# Substitutions in a minibinder against a putative phage-related DNA binding protein

The target is a putative phage-related DNA binding protein from Enterobacterales.

Target sequence: MAIQYITNSKGEKLSAIVPMDLFKKLIFNSELDELYEYLETERGPSDNVKYPNEVINIFSSKNCTMQAAWRLYRGMTQKQVAEKLGITQATVSEFEKSEKPRKDNLERLAQLYKCDPEQLTLE

Starting minibinder: SYYTLYEVKLVLDVEDPKDARRTRRALYRLLRRFDNVATQDGDIFVPRFRTKLTSKNMKNIMTMIINYVKRKFGIKGLSSELVSEKLVKD

A model of the two together, with the target as the first chain:
């Protein structure tokens, strides 16, 4: 990974140009909490996705996972989800219980529930 | 229509600065998804929720958020208090 620099007329390095993925890692692992909080306000559209109020109502009243709350919000049973995804009902139940769901599973459920994958977890 | 304005105080009391930093970032990200207006002063967060949720459901949400964050980061120093609730007209 090559890092490019911005230099002044004396050749002194003033700034570095880093890949965004590396920049985020440096900020997250640093003691620059103030800069991190400032950067949070400039996050992209997916970082501004809200949970719908009715999903929150189900989530809080039934003490279930966010995935289960979305399924109930869409009026579906686990069996119906399993049929639509071509998997077993037991597998749907395992997806809904997972604290670390796989990204590909979240994307499939998001398409089915017509939502953003980030709306399906607390992550 | 009418909504309830809930004011909740969250206090993070964690000695390890790296654990505190990770937890603050996670709390900040997570709270933004619940459609609130929050103030933050370091390790004290004061989200204000304008919502149709009942007081019971609001307390449940805060408990679920706290328990999730505590488990994810292996910490014990995170607490919440429902400071006020007020019926407001939108």
């Amino acid at each position: 990974m090559a890092i490019q620099y911005i230099t002044n007329s004396k050749g002194e390095k003033l700034s570095a140009i880093v890949p965004m993925d590396l920049f985020k890692k440096l900020i997250f692992n640093s003691e620059l909490d103030e800069l991190y909080e400032y950067l949070e306000t400039e996050r992209g559209p997916s970082d501004n996705v809200k949970y719908p109020n009715e999903v929150i109502n189900i989530f809080s009243s039934k003490n279930c996972t966010m995935q289960a709350a979305w399924r109930l919000y869409r009026g579906m049973t686990q069996k119906q989800v399993a049929e639509k995804l071509g998997i077993t009902q037991a597998t749907v139940s395992e997806f809904e219980k997972s604290e670390k769901p796989r990204k590909d599973n979240l994307e499939r459920l998001a398409q089915l529930y017509k939502c953003d994958p980030e709306q399906l977890t607390l992550e | 229509s009418y909504y309830t304005l809930y004011e909740v105080k969250l206090v993070l009391d964690v000695e390890d600065p790296k654990d505190a930093r990770r937890t603050r970032r996670a709390l900040y990200r997570l709270l933004r998804r619940f459609d609130n207006v929050a103030t933050q002063d370091g390790d004290i967060f004061v989200p204000r929720f304008r919502t149709k949720l009942t007081s019971k459901n609001m307390k449940n949400i805060m408990t679920m958020i706290i328990n999730y964050v505590k488990r994810k980061f292996g910490i014990k120093g995170l607490s919440s208090e429902l400071v006020s609730e007020k019926l407001v007209k939108d």

All structures and outcomes here are computed rather than measured, with each effect inferred by comparing predicted interfaces.

## Phe34 to Tyr

With tyrosine in place of Phe34, the binder scores far below the starting design. In the binder's first helix, Phe34 rests against target Tyr51 and Ile56, whereas the variant cannot be docked with confidence. Tyrosine adds only a hydroxyl, so this hydrophobic site probably lacks room or a hydrogen-bond partner for it.

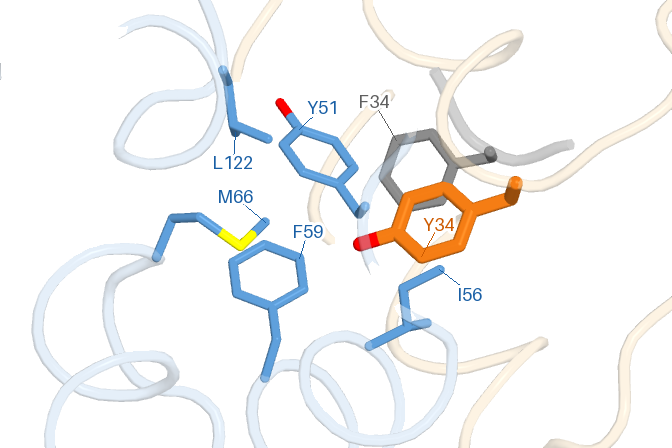
Tyrosine in place of Phe34, overlaid on the earlier pose, with the old side chain gray, the new one orange and target residues, including Tyr51 and Ile56, blue. Dashes in these pictures mark polar contacts in a single prediction; the text follows the consensus of the predictions, so the two can differ.

## Arg25 to Val, Arg33 to Tyr

Valine in place of Arg25 and tyrosine in place of Arg33 make predicted affinity fall sharply. Both sit in the first helix, where Arg25 leans on target Tyr36. Arg33 lies against target Tyr51 and hydrogen bonds to it and to the backbone of target Glu118, Thr121 and Glu123. No reliable complex emerges, and either substitution could be responsible.

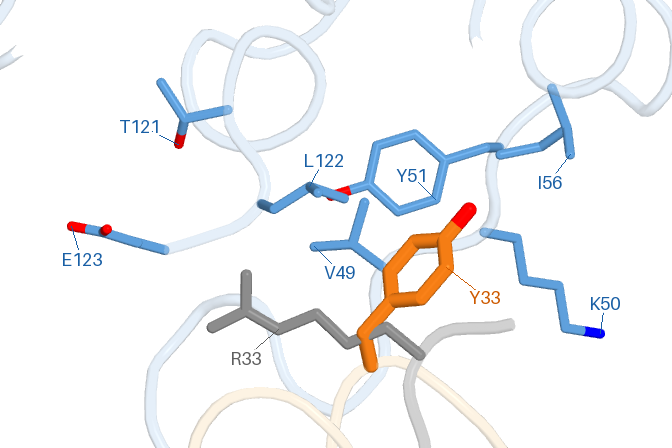
Tyrosine in place of Arg33, near target Tyr51, Thr121 and Glu123.

## Asp35 to Ile, Met64 to Gly

The variant with isoleucine in place of Asp35 and glycine in place of Met64 is expected to be a much weaker binder. Loop residue Asp35 only grazes target Lys50, while Met64, in the second helix, covers target Phe59 and Asn63. Glycine removes that side chain and may loosen the helix, but the variant's placement is uncertain and the two effects cannot be separated.

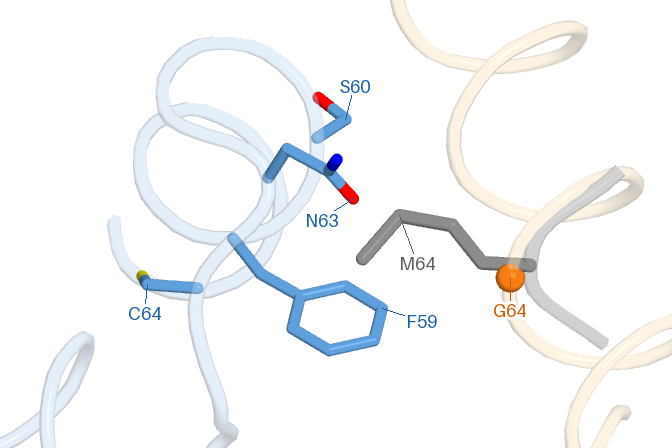
Glycine in place of Met64, overlaid on the earlier pose beside target Phe59 and Asn63.

## Arg33 to Pro, Phe34 to Tyr

With proline in place of Arg33 and tyrosine in place of Phe34, the modelled interface deteriorates severely, leaving no dependable pose. The tyrosine does this even alone. Proline may add trouble, since it distorts helices and has no amide hydrogen, just where the binder's backbone pairs with that of target Tyr51.

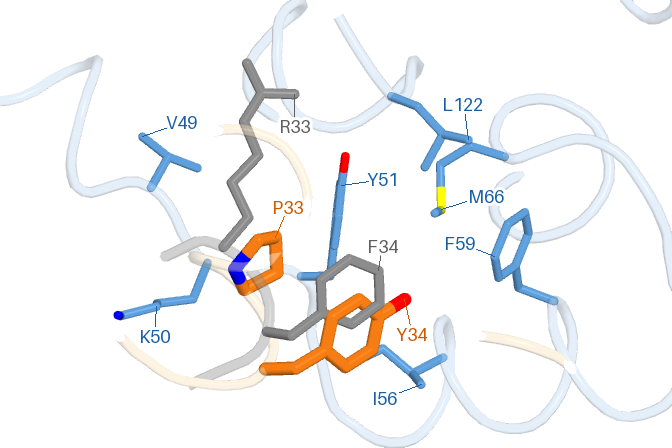
Proline and tyrosine in place of Arg33 and Phe34, overlaid on the earlier pose near target Tyr51 and Ile56.

## Arg33 to Asn

Asparagine in place of Arg33, on its own, comes out far behind in the prediction. The binder no longer settles convincingly on the target. Asparagine can hydrogen bond, but it is short and neutral, which suggests that arginine's reach and charge are needed to engage the backbone near the target's C-terminus.

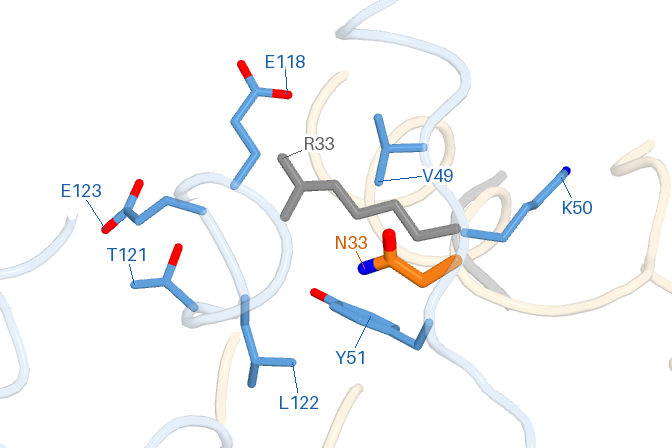
Asparagine in place of Arg33, overlaid on the earlier pose near target Tyr51, Glu118 and Glu123.

## Ile61 to Arg, Lys72 to His

Combining arginine in place of Ile61 with histidine in place of Lys72 gives a variant that scores far below the start. In the second helix, Ile61 meets target Ile56 and Ser60, and Lys72 forms a salt bridge with target Glu123. Burying a charge and weakening an ion pair are both plausible costs, though there is no trustworthy pose to check them against.

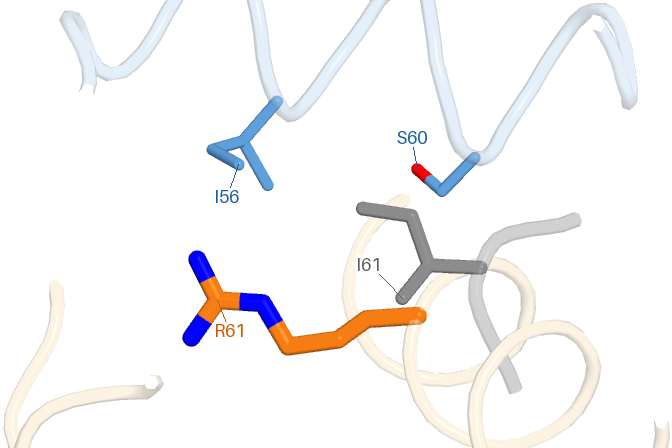
Arginine in place of Ile61, beside target Ile56 and Ser60.

## Asp19 to Leu

With leucine in place of Asp19, predicted affinity rises, and this variant replaces the start as the working design. Neither residue at this first-helix position keeps contact with the target. Elsewhere, binder Phe34 gains target Phe59 and Met66 as neighbours, and binder Asn57 reaches target Ser61. The effect looks indirect, perhaps because leucine suits a helix better than aspartate does.

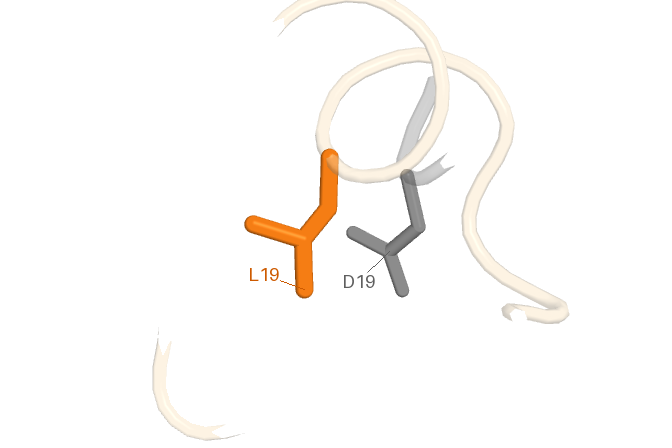
Leucine in place of Asp19, with no target residue near enough to draw.

## Arg33 to Leu, Asn57 to Gln

Leucine in place of Arg33, with glutamine in place of binder Asn57, comes out far behind the working design in the prediction. The pose is too uncertain to tell whether glutamine keeps the second helix's contacts with target Ser60 and Ser61. Leucine's side chain cannot make arginine's hydrogen bonds, a likely contributor.

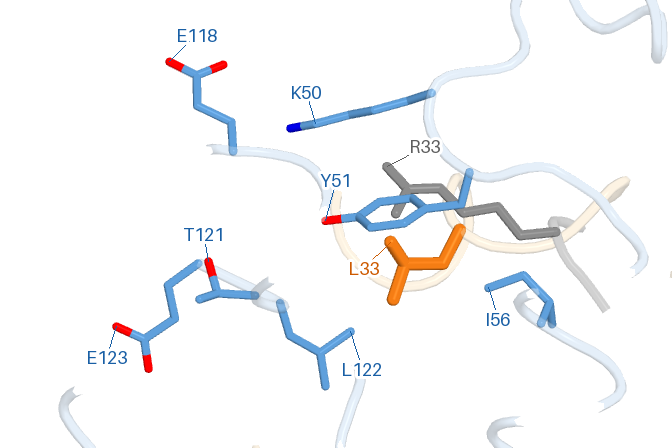
Leucine in place of Arg33, near target Tyr51, Glu118 and Glu123.

## Arg22 to Tyr, Asn57 to Met

With tyrosine in place of Arg22 and methionine in place of binder Asn57, predicted affinity falls steeply. Arg22, in the first helix, has no stable partner, while the tyrosine reaches target Phe28 and Tyr36. Binder Arg25 meanwhile leaves target Phe28 and pairs with target Glu40. The methionine trades target Ser60 and Ser61 for the target's own Asn57. The new contacts apparently fail to repay those displaced.

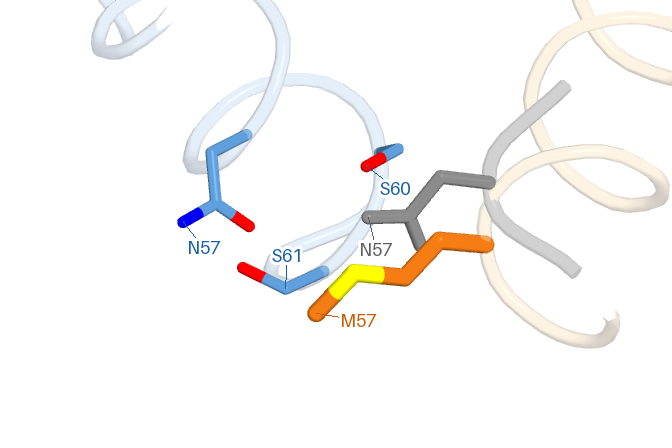
Methionine in place of binder Asn57, beside target Asn57, Ser60 and Ser61.

## Arg24 to Ser, Asp35 to Glu

Serine in place of Arg24 plus glutamate in place of Asp35 scores below the working design. The longer glutamate reaches target Lys50 more fully, but serine gives up the first-helix salt bridge from Arg24 to target Asp33. The binder shifts, and its Arg21 lets go of target Ser30. These losses may outweigh the closer loop contact.

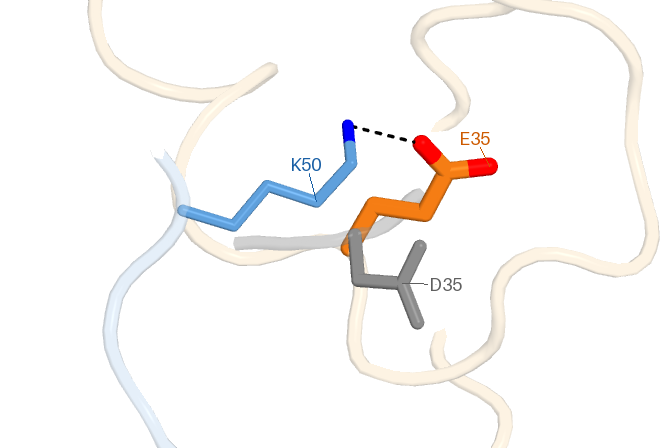
Glutamate in place of Asp35 near target Lys50, with the old binder overlaid on the new pose.

## Leu53 to Lys, Arg71 to Leu

With lysine in place of Leu53 and leucine in place of Arg71, the modelled interface deteriorates badly. Loop residue Leu53 touches target Ile56 and Asn57, and lysine keeps only the latter. In the second helix, leucine forfeits the salt bridge to target Glu99. A hydrophobic contact and a charge pair vanish together, and either could matter.

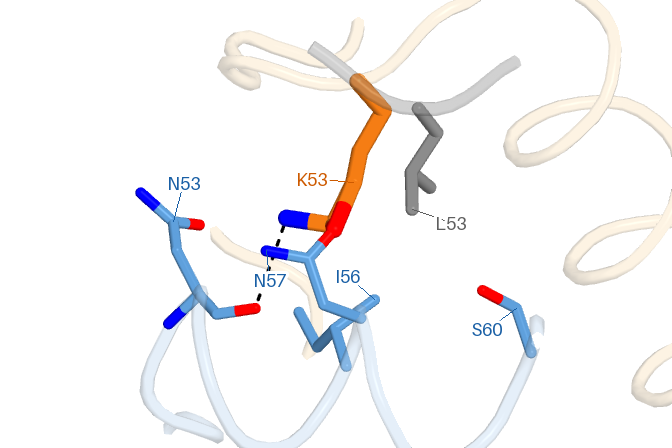
Lysine in place of Leu53, beside target Ile56 and Asn57.

## Ala26 to Phe, Ile66 to Val

The variant with phenylalanine in place of Ala26 and valine in place of Ile66 is expected to be a stronger binder, and both join the working design. The ring extends from the first helix to target Glu123, which alanine does not reach, and binder Arg33 adds a hydrogen bond to the backbone of target Leu122. Binder position 66 stays out of contact, so the ring is the likelier cause, although it is not tested alone.

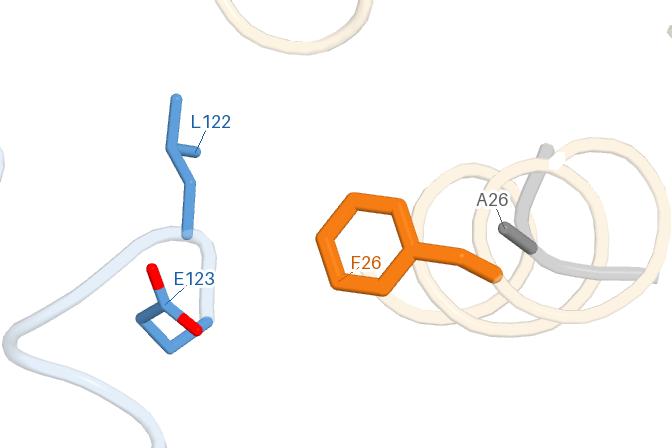
Phenylalanine in place of Ala26, beside target Leu122 and Glu123.

## Phe34 to Val

Valine in place of Phe34 scores far below the working design. The phenyl ring spans target Tyr51, Ile56, Phe59 and Met66, while valine reaches only Tyr51. The binder moves, and its Arg33 loses hydrogen bonds to target Tyr51 and Thr121. Together with the tyrosine result, this suggests a site that needs both bulk and a fully nonpolar side chain.

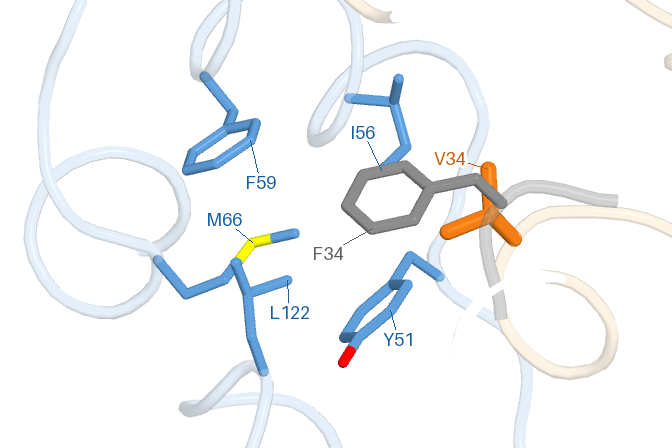
Valine in place of Phe34, among target Tyr51, Ile56, Phe59 and Met66.

## Asp35 to Ala, Ile61 to Leu

With alanine in place of Asp35 and leucine in place of Ile61, the modelled interface improves, and both are carried forward. Alanine largely withdraws from target Lys50, while leucine keeps target Ser60 and adds Phe59, perhaps because it branches farther from the backbone.

The binder also repositions. Its strand residues Leu5 and Val37 now meet target Phe28 and Lys24 respectively, while its Arg25 leaves target Phe28 and Tyr36. The gain could come from either substitution or from the new seating they produce together.

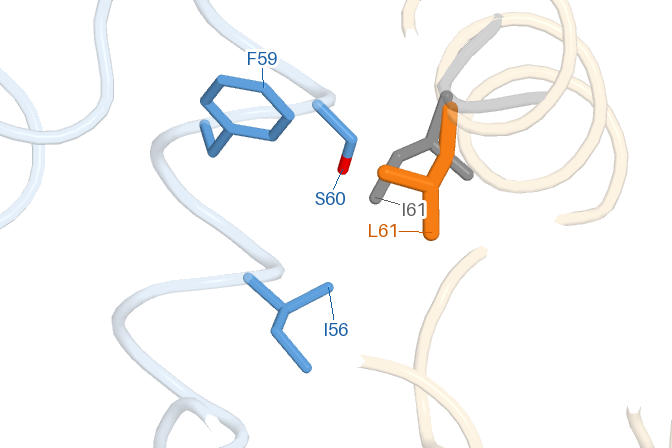
Leucine in place of Ile61 near target Ile56, Phe59 and Ser60, with the old binder overlaid on the new pose.

## Arg33 to His, Lys72 to Asn

Histidine in place of Arg33 and asparagine in place of Lys72 lower predicted affinity. Histidine pairs its backbone with target Lys50 instead of Tyr51, and bonds to the backbone of target Leu122 instead of Glu123. Asparagine turns a close approach of like charges into a hydrogen bond with target Lys100, but loses the salt bridge to target Glu123. The shifted binder also releases target Phe28 and Lys24, which may add to the cost.

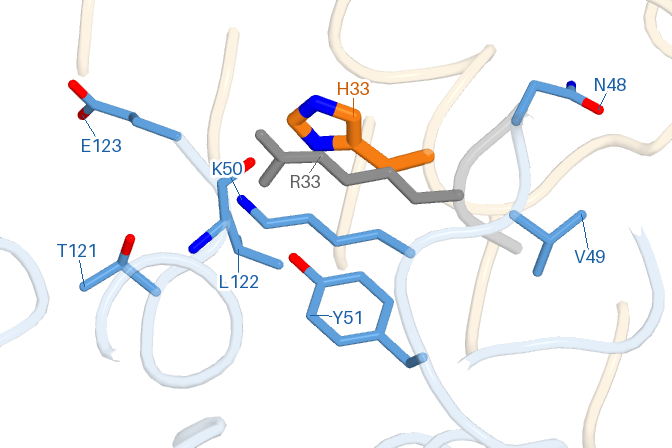
Histidine in place of Arg33, near target Lys50, Tyr51 and Leu122.

## Leu30 to Phe, Ala35 to Glu

Phenylalanine in place of Leu30, with glutamate in place of Ala35, comes out far behind in the prediction. Like leucine, the first-helix ring touches target Leu122, and glutamate lies against target Lys50. However, the pose changes, parting binder Leu5 from target Phe28 and binder Phe26 from target Glu123. Extra bulk at either position may push the binder out of its seat.

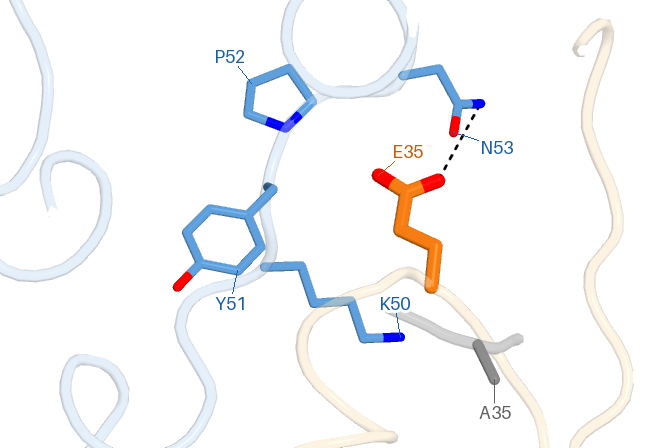
Glutamate in place of Ala35 near target Lys50 and Tyr51, with the old binder overlaid on the new pose.

## Phe26 to Met

With methionine in place of Phe26, the design is expected to be a weaker binder. Methionine still touches target Glu123, and binder Arg33, Tyr68 and Lys72 close in on that residue too. Yet the binder shifts, and its Leu5 and Val37 lose target Phe28 and Lys24. The rigid ring may hold the overall orientation better than a flexible chain.

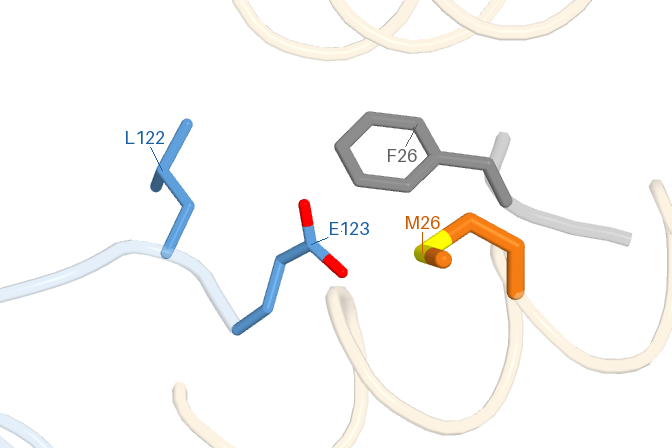
Methionine in place of Phe26, beside target Leu122 and Glu123.

## Arg33 to Met, Val37 to Trp

Methionine in place of Arg33 and tryptophan in place of Val37 bring a large fall in predicted affinity. Methionine is long but lacks arginine's polar tip, and it exchanges target Tyr51 and Glu123 for Lys50. On the second strand, valine fits against target Lys24, Tyr36 and Leu39, whereas tryptophan ends up at target Gly44 and Pro45 in an altered pose. The indole may be too large for valine's site.

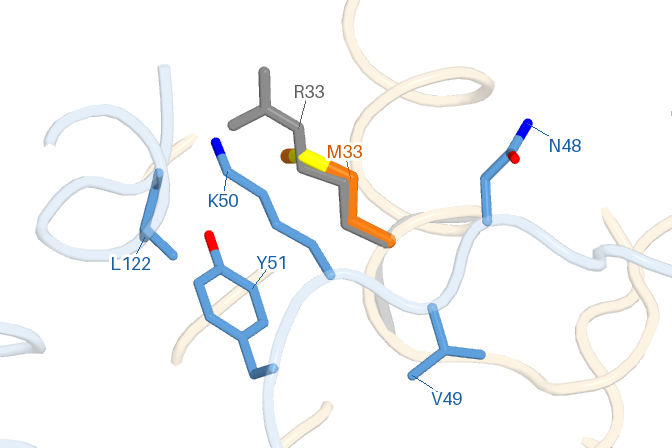
Methionine in place of Arg33 near target Lys50 and Tyr51, with the old binder overlaid on the new pose.

## Tyr6 to Arg, Phe49 to Gln

Arginine in place of Tyr6 with glutamine in place of Phe49 scores below the working design. Both aromatics sit on strands and merely brush target Phe28, and their replacements make no lasting contact. As the binder shifts, its adjacent Leu5 and Arg48 also lose target Phe28, so the rings may support the sheet that presents those neighbours.

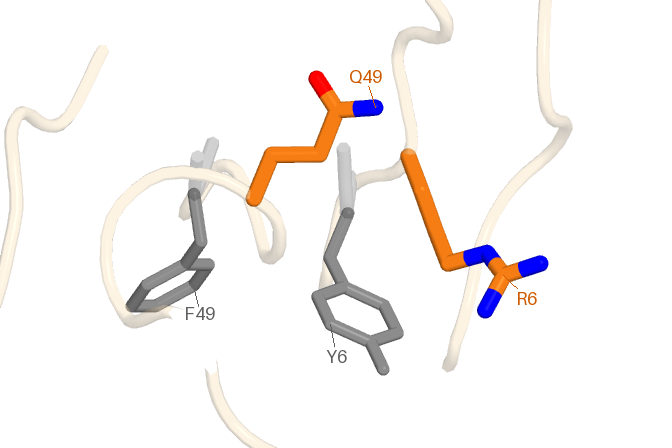
Arginine in place of Tyr6 and glutamine in place of Phe49, with the old binder overlaid on the new pose and no target residue near enough to draw.

## What the predictions favor

The best design carries leucine in place of Asp19, phenylalanine in place of Ala26, alanine in place of Asp35, leucine in place of Ile61 and valine in place of Ile66. It scores far above the start, and its interface is predicted with confidence.

Final sequence: SYYTLYEVKLVLDVEDPKLARRTRRFLYRLLRRFANVATQDGDIFVPRFRTKLTSKNMKNLMTMIVNYVKRKFGIKGLSSELVSEKLVKD

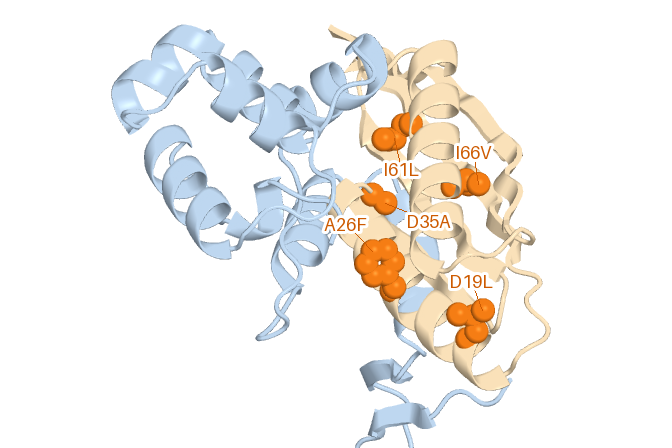
The final complex, with the target pale blue, the binder pale orange and side chains that differ from the start as orange spheres.

The predictions most clearly favor keeping binder Arg33 and Phe34, both backed by single substitutions. Position 33 suits a long, charged hydrogen-bond donor that links target Tyr51 to the target's C-terminal backbone, and every variant lacking the arginine falls behind. Position 34 suits a nonpolar ring among target Tyr51, Ile56, Phe59, Met66 and Leu122, where either a hydroxyl or a shrink to valine is very costly. Single substitutions also favor phenylalanine over methionine at binder position 26, and leucine over aspartate at 19, outside the interface.

The remaining evidence comes from paired substitutions and is less certain. It favors aliphatic side chains at binder Leu30, Val37, Leu53, Leu61 and Met64, a small residue at 35, and aromatics at 6 and 49. It also favors positive charges at binder 71 and 72, facing target Glu99 and Glu123.

On the same evidence, avoid charges at binder 53 and 61, glycine at 64, glutamate at 35 and larger side chains at 30, 37 and 57. Judge any new contact by the whole modelled interface, since several variants gain one locally yet fall behind as the binder's sheet loses its hold on target Phe28.